Designing a minibinder against HypA

The target is the hydrogenase maturation nickel metallochaperone HypA from a Chloroflexota bacterium.

Target sequence: MHEMRTAQRLVDEAVELMAEERAECVTDIEVVLDSAARLTADSVRQQFEVAAHGTPAEGAALHVRLAPGRYWCVDCTFEFSSLAPCGGACPRCGRRVLSLDGEAAAHVVAIGVAAP

Starting minibinder: MSEDVLEAVAEALRAASPGDGFPIFQEIRENADPDRGVARIRIDGNRVVVRFKNGKIIIIFVELFSEETLERIERLLRR

Predicted structure:
């Protein structure tokens, strides 16, 4: 469900920006996915394909980049960034860590659009 | 003139996305050629909009850029 809601938001935002530029199709969407997300690039791409069907974003290239999330070690009382899924382990003590970003979402950083 | 701005934007994008970056940014760098390249660049609210001579448009959210980079781009666009 979160994947489909995320995918729908990506399509809606891209089509809106396409319309603002008076273009007719979306060619590319560049997305950053936080390491704290419970989403994978593959799951987002699959749901994007479903959500984009029948819209001007159908067939657009969806490019997903993973970005480090922010994490906190309670035991060592410090903040760090990590690309590891859910932050991995504290780099100082090896214990579990907390996400500071909460539930992460995919963020559109750029789109490509075209007139016919 | 737009060629100088394009190169500044491409350089800023490379700095903001080290390594492979996003493929869409490579298109901006590769279209610096005046015959095929960028027709216009503008800043529109929270976005930098790059319009190419071939009709393609790339829209980039300004949050990707540092404040210093945005000020440089804005300065170049005022010329």
């Amino acid at each position: 469900m979160h994947e489909m809601r995320t995918a729908q938001r990506l399509v809606d935002e891209a089509v809106e920006l396409m319309a603002e530029e008076r273009a007719e199709c979306v060619t590319d969407i560049e997305v950053v996915l936080d390491s704290a997300a419970r989403l994978t690039a593959d799951s987002v791409r699959q749901q994007f394909e479903v959500a984009a069907h029948g819209t001007p974003a159908e067939g657009a290239a969806l490019h997903v980049r993973l970005a480090p999330g922010r994490y906190w070690c309670v035991d060592c009382t410090f903040e760090f960034s990590s690309l590891a899924p859910c932050g991995g382990a504290c780099p100082r003590c090896g214990r579990r860590v907390l996400s500071l970003d909460g539930e992460a979402a995919a963020h559109v950083v750029a789109i490509g659009v075209a007139a016919p | 003139m737009s060629e100088d701005v394009l190169e500044a934007v491409a350089e800023a994008l490379r700095a903001a996305s080290p390594g492979d970056g996003f493929p869409i940014f490579q298109e901006i760098r590769e279209n610096a050629d005046p015959d095929r390249g960028v027709a216009r660049i503008r800043i529109d609210g929270n976005r930098v909009v790059v319009r190419f001579k071939n009709g393609k448009i790339i829209i980039i959210f300004v949050e990707l850029f540092s404040e210093e980079t945005l000020e440089r781009i804005e300065r170049l666009l005022r010329r």

All structures and binding effects here are predictions, obtained by scoring modelled interfaces rather than by experiment.

Step 1. S17Q + F22M leaves predicted binding essentially unchanged. Binder S17 hydrogen-bonds to target R65, while F22, in the same loop, lies against target E30, V31, V32, R65 and V109. Q17 finds no lasting partner and M22 only grazes E30. The contacts do not explain why these losses cost so little. The starting design remains the parent sequence.

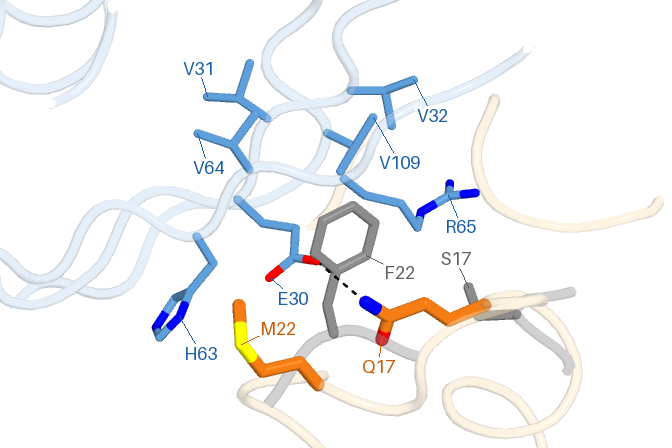
F22M and S17Q near target E30, V32, R65 and V109, with old side chains in gray, new ones in orange and target residues in blue. Here and below, any dashes link polar atoms that lie close in one sampled model; the discussion ignores those that don't recur across predictions.

Step 2. With F22Y + D44K + F61Y, predicted binding is improved. On the binder's first strand, D44 puts a negative charge near target E21, and K44 turns that repulsion into a salt bridge. On the third strand, Y61 keeps the phenylalanine's contacts with target L17, V108 and V109 and adds a hydrogen bond to E13. Binder Y22 still covers target E30, V32 and R65. The charge reversal and the new hydrogen bond are both plausible contributors, though neither is tested alone. All three replacements enter the parent sequence.

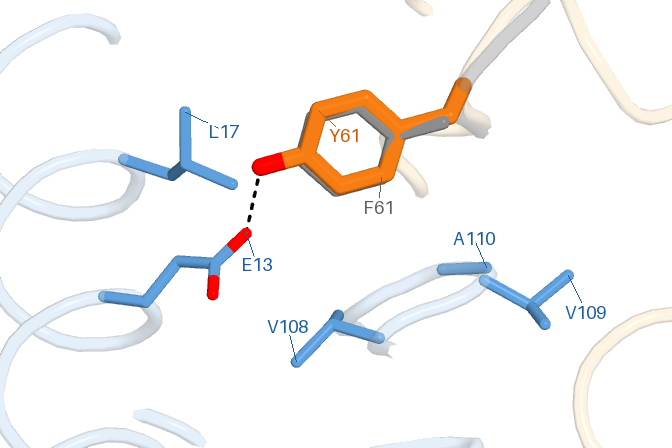
F61Y beside target E13, L17, V108 and V109.

Step 3. P18V + R47G ranks lower than the parent sequence. In the binder's loop, V18 keeps the proline's backbone hydrogen bond to target R65. On the second strand, R47 rests against target L17 and forms a salt bridge with E20, and glycine can do neither. Losing this grip on the target's helix is a likely cost, and glycine also tends to destabilize strands.

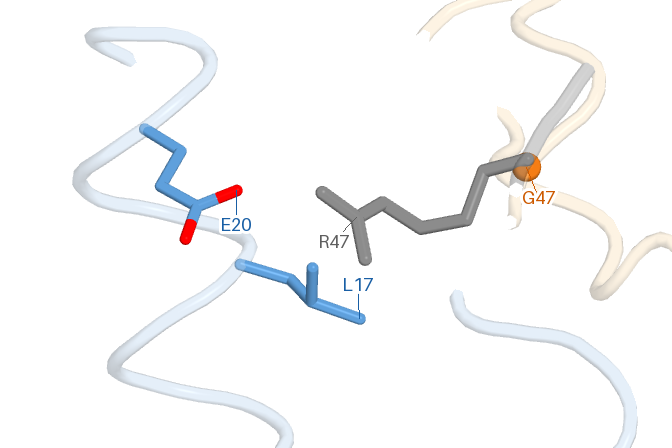
R47G with target L17 and E20.

Step 4. G55P + L64I is predicted to bind worse. Where binder G55 only skims the target, P55 touches A115 and makes a backbone hydrogen bond with it, and I64 contacts target V109 as leucine does. Elsewhere, binder I24 loses target D28 and binder R51 loses its salt bridge to target E21. Proline's restricted backbone may fit the third strand poorly despite the added contacts.

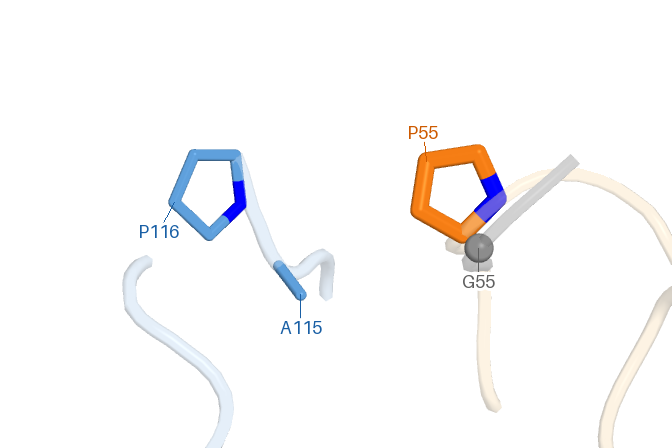
G55P next to target A115 and P116.

Step 5. Predicted binding is reduced by P23D + I24P + R47K. Binder K47 reproduces the arginine's contacts, but the second helix gives up much of its hold. D23 loses the proline's contact with target H63. I24 spans target D28, E30, A110 and I111 and makes a backbone hydrogen bond to E30, whereas P24 merely leans on E30. Proline has no amide hydrogen to donate, which may contribute to the drop.

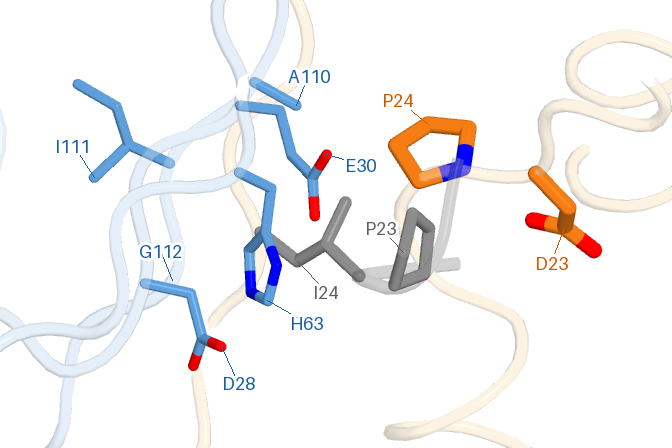
I24P and P23D facing target D28, E30, H63, A110 and I111.

Step 6. Y22A + R51K + G55F is inferior by the score. Binder A22 is too short to cover target E30, V32 and R65 as the tyrosine ring does. K51 keeps the arginine's charge but loses both its salt bridge to target E21 and its hydrogen bond to that residue's backbone. F55 adds bulk while hardly reaching target A114 and A115, so little seems to offset the losses.

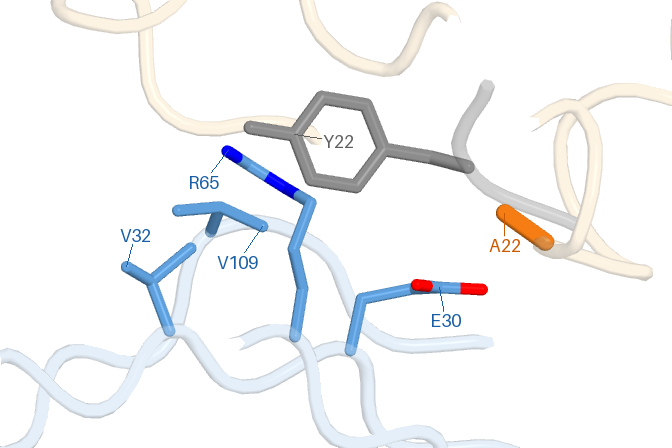
Y22A opposite target E30, V32, R65 and V109.

Step 7. P18N + V49D + I60M ranks below the parent sequence. Binder V49 sits against target E21, so an aspartate there brings like charges together, recreating the kind of repulsion removed in step 2. That is a reasonable suspect, although N18 also loses the backbone hydrogen bond to target R65. Binder M60, like the isoleucine, makes only marginal contact with target V109 and A110.

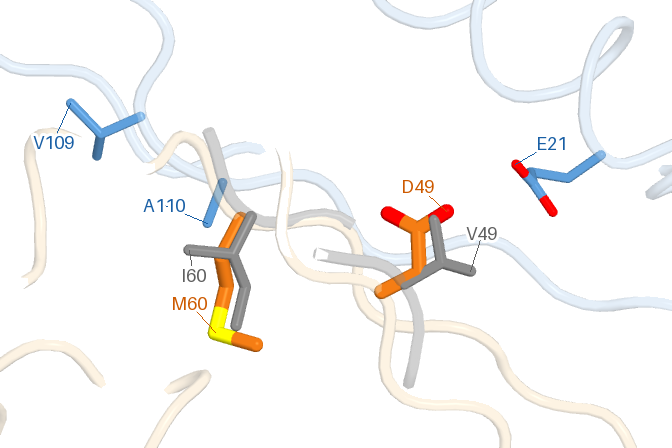
I60M and V49D with target E21, V109 and A110.

Step 8. For Y22T + R51E + I60K, predicted binding is sharply reduced. Binder T22 holds none of the ring's contacts, and E51 replaces a positive partner for target E21 with an acid that stays unengaged. K60 does reach target A110, but this is apparently poor compensation for weakening both the binder's loop contacts and its charge pairing with the target's helix.

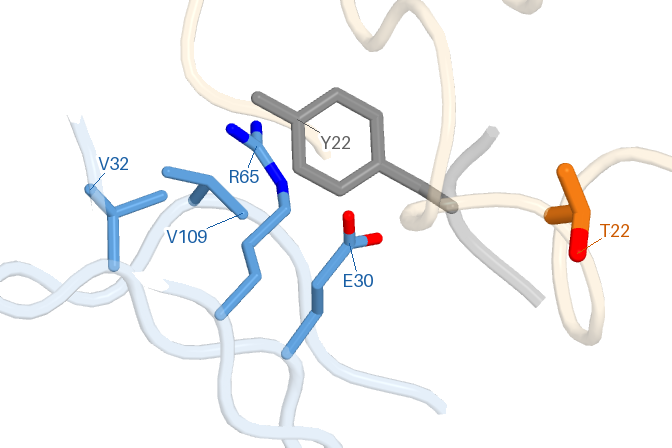
Y22T near target E30, V32, R65 and V109.

Step 9. Y22M + I24R + I60K is predicted to bind far worse. Binder R24 forms a salt bridge with target D28 but abandons E30, A110 and I111, along with the backbone hydrogen bond. M22 shifts to target H63, and K60 scarcely touches the target. Since methionine at 22 is tolerated in step 1, suspicion falls more on the new charges. A salt bridge may be a poor trade for the isoleucine's close fit.

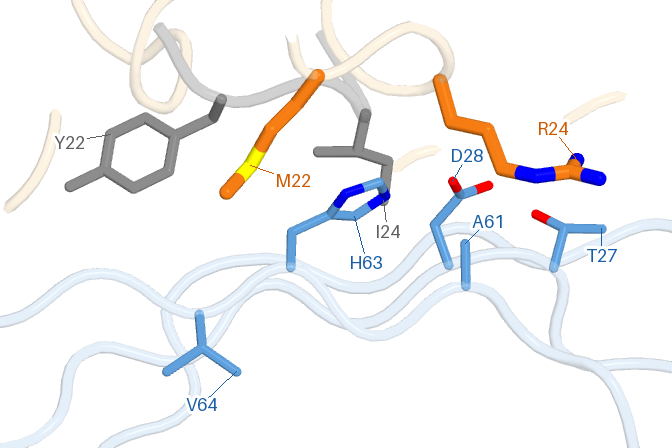
I24R and Y22M near target T27, D28 and H63, with the old binder overlaid on the new pose.

Step 10. Y22F + P23R + I59R ranks far lower. The complex cannot be modelled with confidence, so the new contacts are unknown. In the parent sequence, binder I59 nestles against target L17 and E21 while its backbone pairs with I111, a snug site that probably suits a long, charged side chain poorly. R23 also removes the proline that meets target H63, whereas F22 simply restores the starting residue.

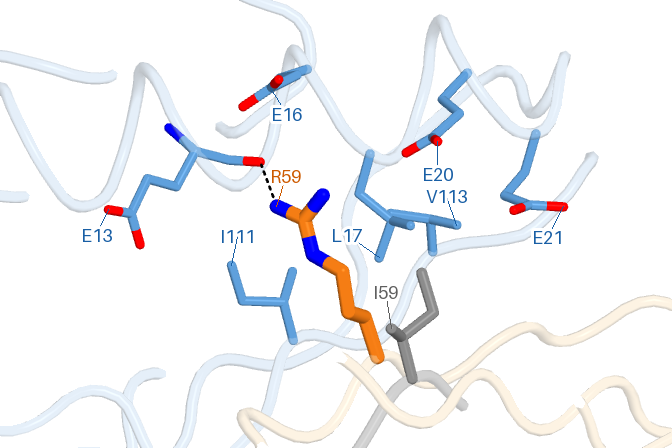
I59R among target L17, E20, E21, I111 and V113.

Step 11. R42K + Y61R reduces predicted binding. Binder K42 preserves the salt bridge to target E21. R61 keeps its backbone pairing with target V109 and gains a salt bridge to E13 and a hydrogen bond to the V108 backbone. However, it no longer packs against L17 and V108, which suggests that covering this nonpolar patch is worth more than the added polar bonds.

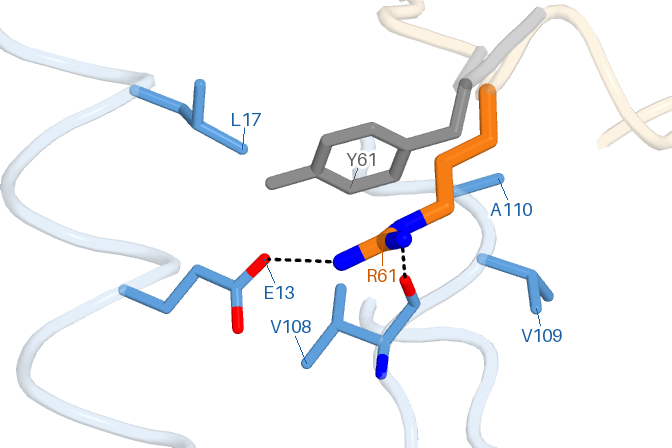
Y61R with target E13, L17, V108 and V109.

Step 12. P23Y + I24H + I57L is markedly inferior by the score. Binder Y23 still meets target H63, and L57 keeps the isoleucine's contacts with target E21 and V113. The clearest change is at H24, which retains contact only with target E30 and loses the backbone hydrogen bond. This again points to a need for a branched, nonpolar side chain at 24, although the effects are not separated.

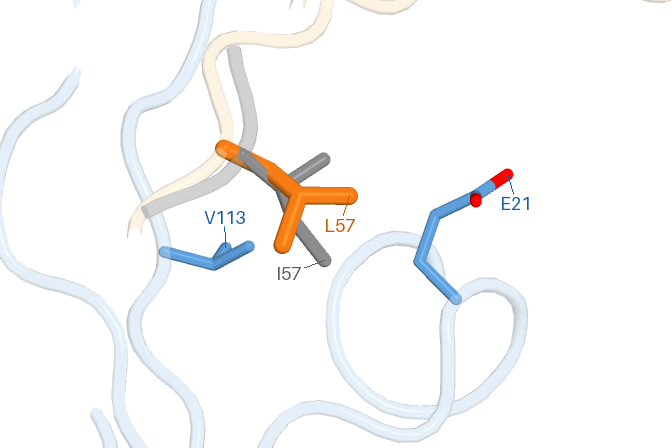
I57L beside target E21 and V113.

Step 13. F25Q + I57V is predicted to bind worse. In the binder's second helix, F25 rests on target A110, while the polar Q25 only brushes E30. The shorter V57 keeps its side-chain contact and backbone pairing with target V113 but no longer reaches E21. Both replacements take nonpolar surface out of the interface, which may account for the decline.

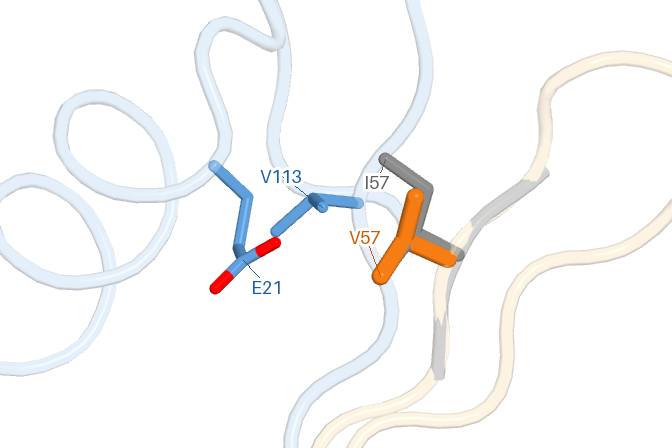
I57V with target E21 and V113.

Step 14. With R42K + K56Q + Y61P, predicted binding falls steeply. Binder K42 again holds target E21, but the neutral Q56 loses the salt bridge to target D28. P61 still touches target V109 yet loses E13, L17 and V108. Proline also cannot donate a backbone hydrogen bond, and the pairing with V109 disappears. Disrupting this joint between the two proteins' strands is probably costly.

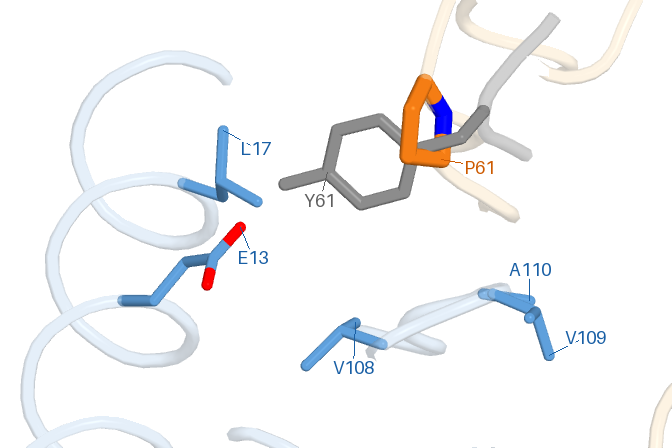
Y61P facing target E13, L17, V108 and V109.

Step 15. G19A + T69D is superior by the score. Neither binder position, 19 in the loop or 69 in the third helix, makes steady contact with the target before or after. Other contacts shift: binder P18, F25 and I59 gain packing against target R65, V109 and V113, respectively, while binder Y22 loses target R65 and binder R51 and I57 lose contacts with target E21. Alanine may stiffen the loop, but the contacts give no clear explanation. Both replacements join the parent sequence.

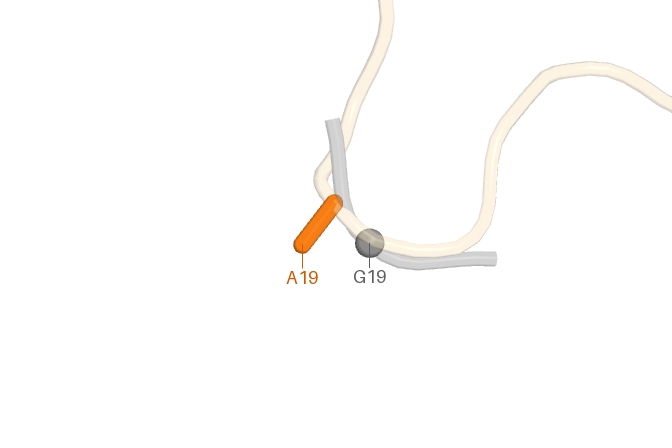
G19A, with no target residue close enough to be drawn.

Step 16. P23E + R47K ranks far below the new parent sequence. Binder K47 keeps the contacts with target L17 and E20, whereas E23 leaves target H63 and barely reaches R65. Binder P18 and I59 also lose the packing gained in step 15. Proline's rigidity may help set the start of the second helix, although K47 accompanies the drop in step 5 too and cannot be cleared.

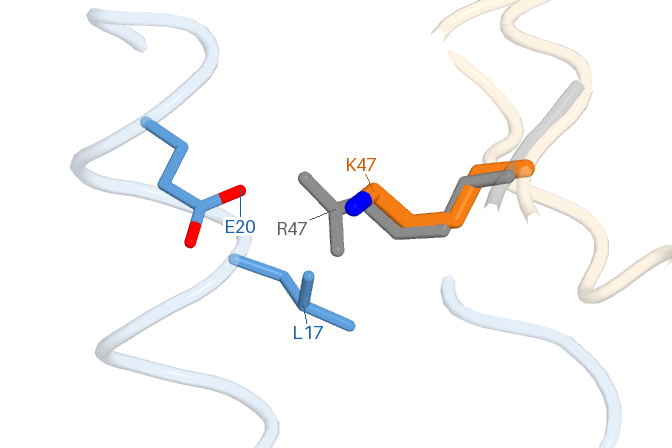
R47K alongside target L17 and E20.

Step 17. Y61L + L64N greatly reduces predicted binding. Binder L61 maintains nonpolar contact with target L17 and V108 and pairs with V109, but it has no hydroxyl for E13. The polar N64 largely withdraws from target V109. Binder F25 loses V109 too, and binder P18 and D20 lose their contacts with target R65. The pattern suggests that nonpolar cover around V109 helps seat the wider interface.

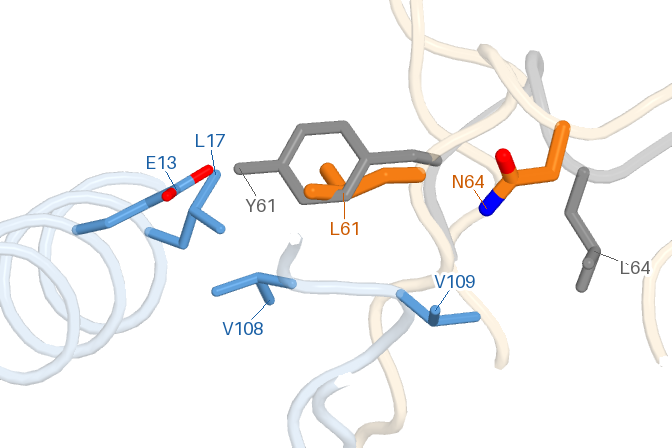
Y61L and L64N around target E13, L17, V108 and V109.

Step 18. Predicted binding is about the same with M1P + V48L. Neither the binder's first residue nor position 48 on its second strand has a stable contact with the target, before or after, which fits the lack of effect. The parent sequence stays as it is.

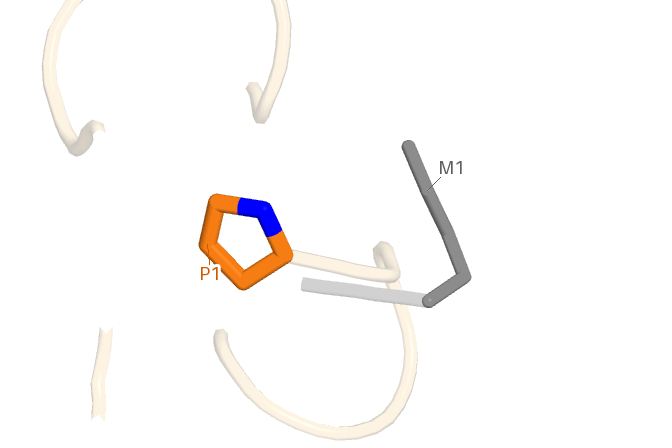
M1P, with the old binder overlaid on the new pose and no target residue near enough to show.

Step 19. P18T + Y22W + K56E ranks lower. The larger W22 keeps the tyrosine's contacts with target E30, V32 and V109 and adds R65. However, binder T18 and D20 lose R65, and binder F25 comes away from target V109 and A110. E56 also gives up the salt bridge to target D28, as expected when a base becomes an acid. These losses seem to outweigh anything the larger ring offers.

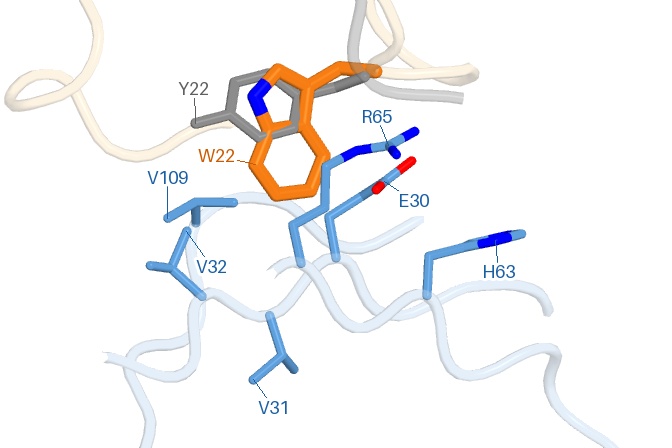
Y22W against target E30, V32, R65 and V109.

The best design is the parent sequence from step 15, carrying G19A + F22Y + D44K + F61Y + T69D. It ranks far above the starting design, and its interface is predicted with confidence.

Final minibinder: MSEDVLEAVAEALRAASPADGYPIFQEIRENADPDRGVARIRIKGNRVVVRFKNGKIIIIYVELFSEEDLERIERLLRR

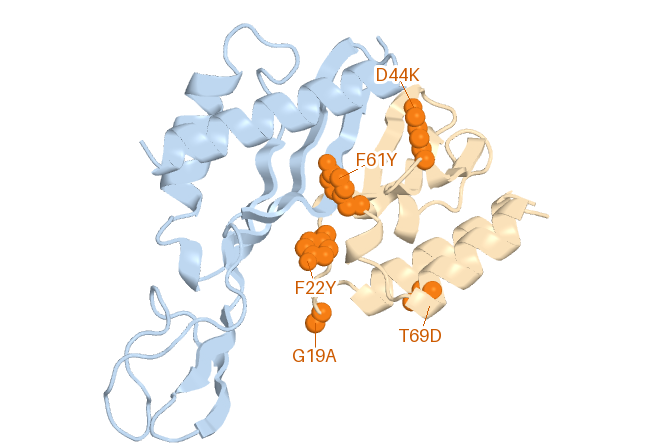
The final complex, with the target in pale blue, the binder in pale orange and side chains that differ from the start as orange spheres.

What does HypA want from a binder? The predictions favor a strand that pairs with the target's backbone at V113, I111 and V109, through binder positions 57, 59 and 61. Isoleucine suits the first two, and tyrosine at 61 covers target L17 and V108 while hydrogen-bonding to E13. Nearby, binder L64 supplies nonpolar contact with target V109.

Against the target's sheet, the predictions favor binder P23 at target H63, I24 across D28, E30, A110 and I111, and F25 over V109 and A110. An aromatic ring at binder 22 fits over target E30 and V32, though step 1 shows some tolerance there. Positive charges at binder 42, 44 and 47 complement target E20 and E21, binder K56 pairs with target D28, and binder P18, D20 and G21 hold target R65.

Because the replacements come in groups, individual effects remain inferences. The predicted trends argue against acids near target D28, E20 or E21, prolines in the pairing strand, loss of binder P23, and trading well-fitted nonpolar side chains for polar ones, even when that adds a salt bridge.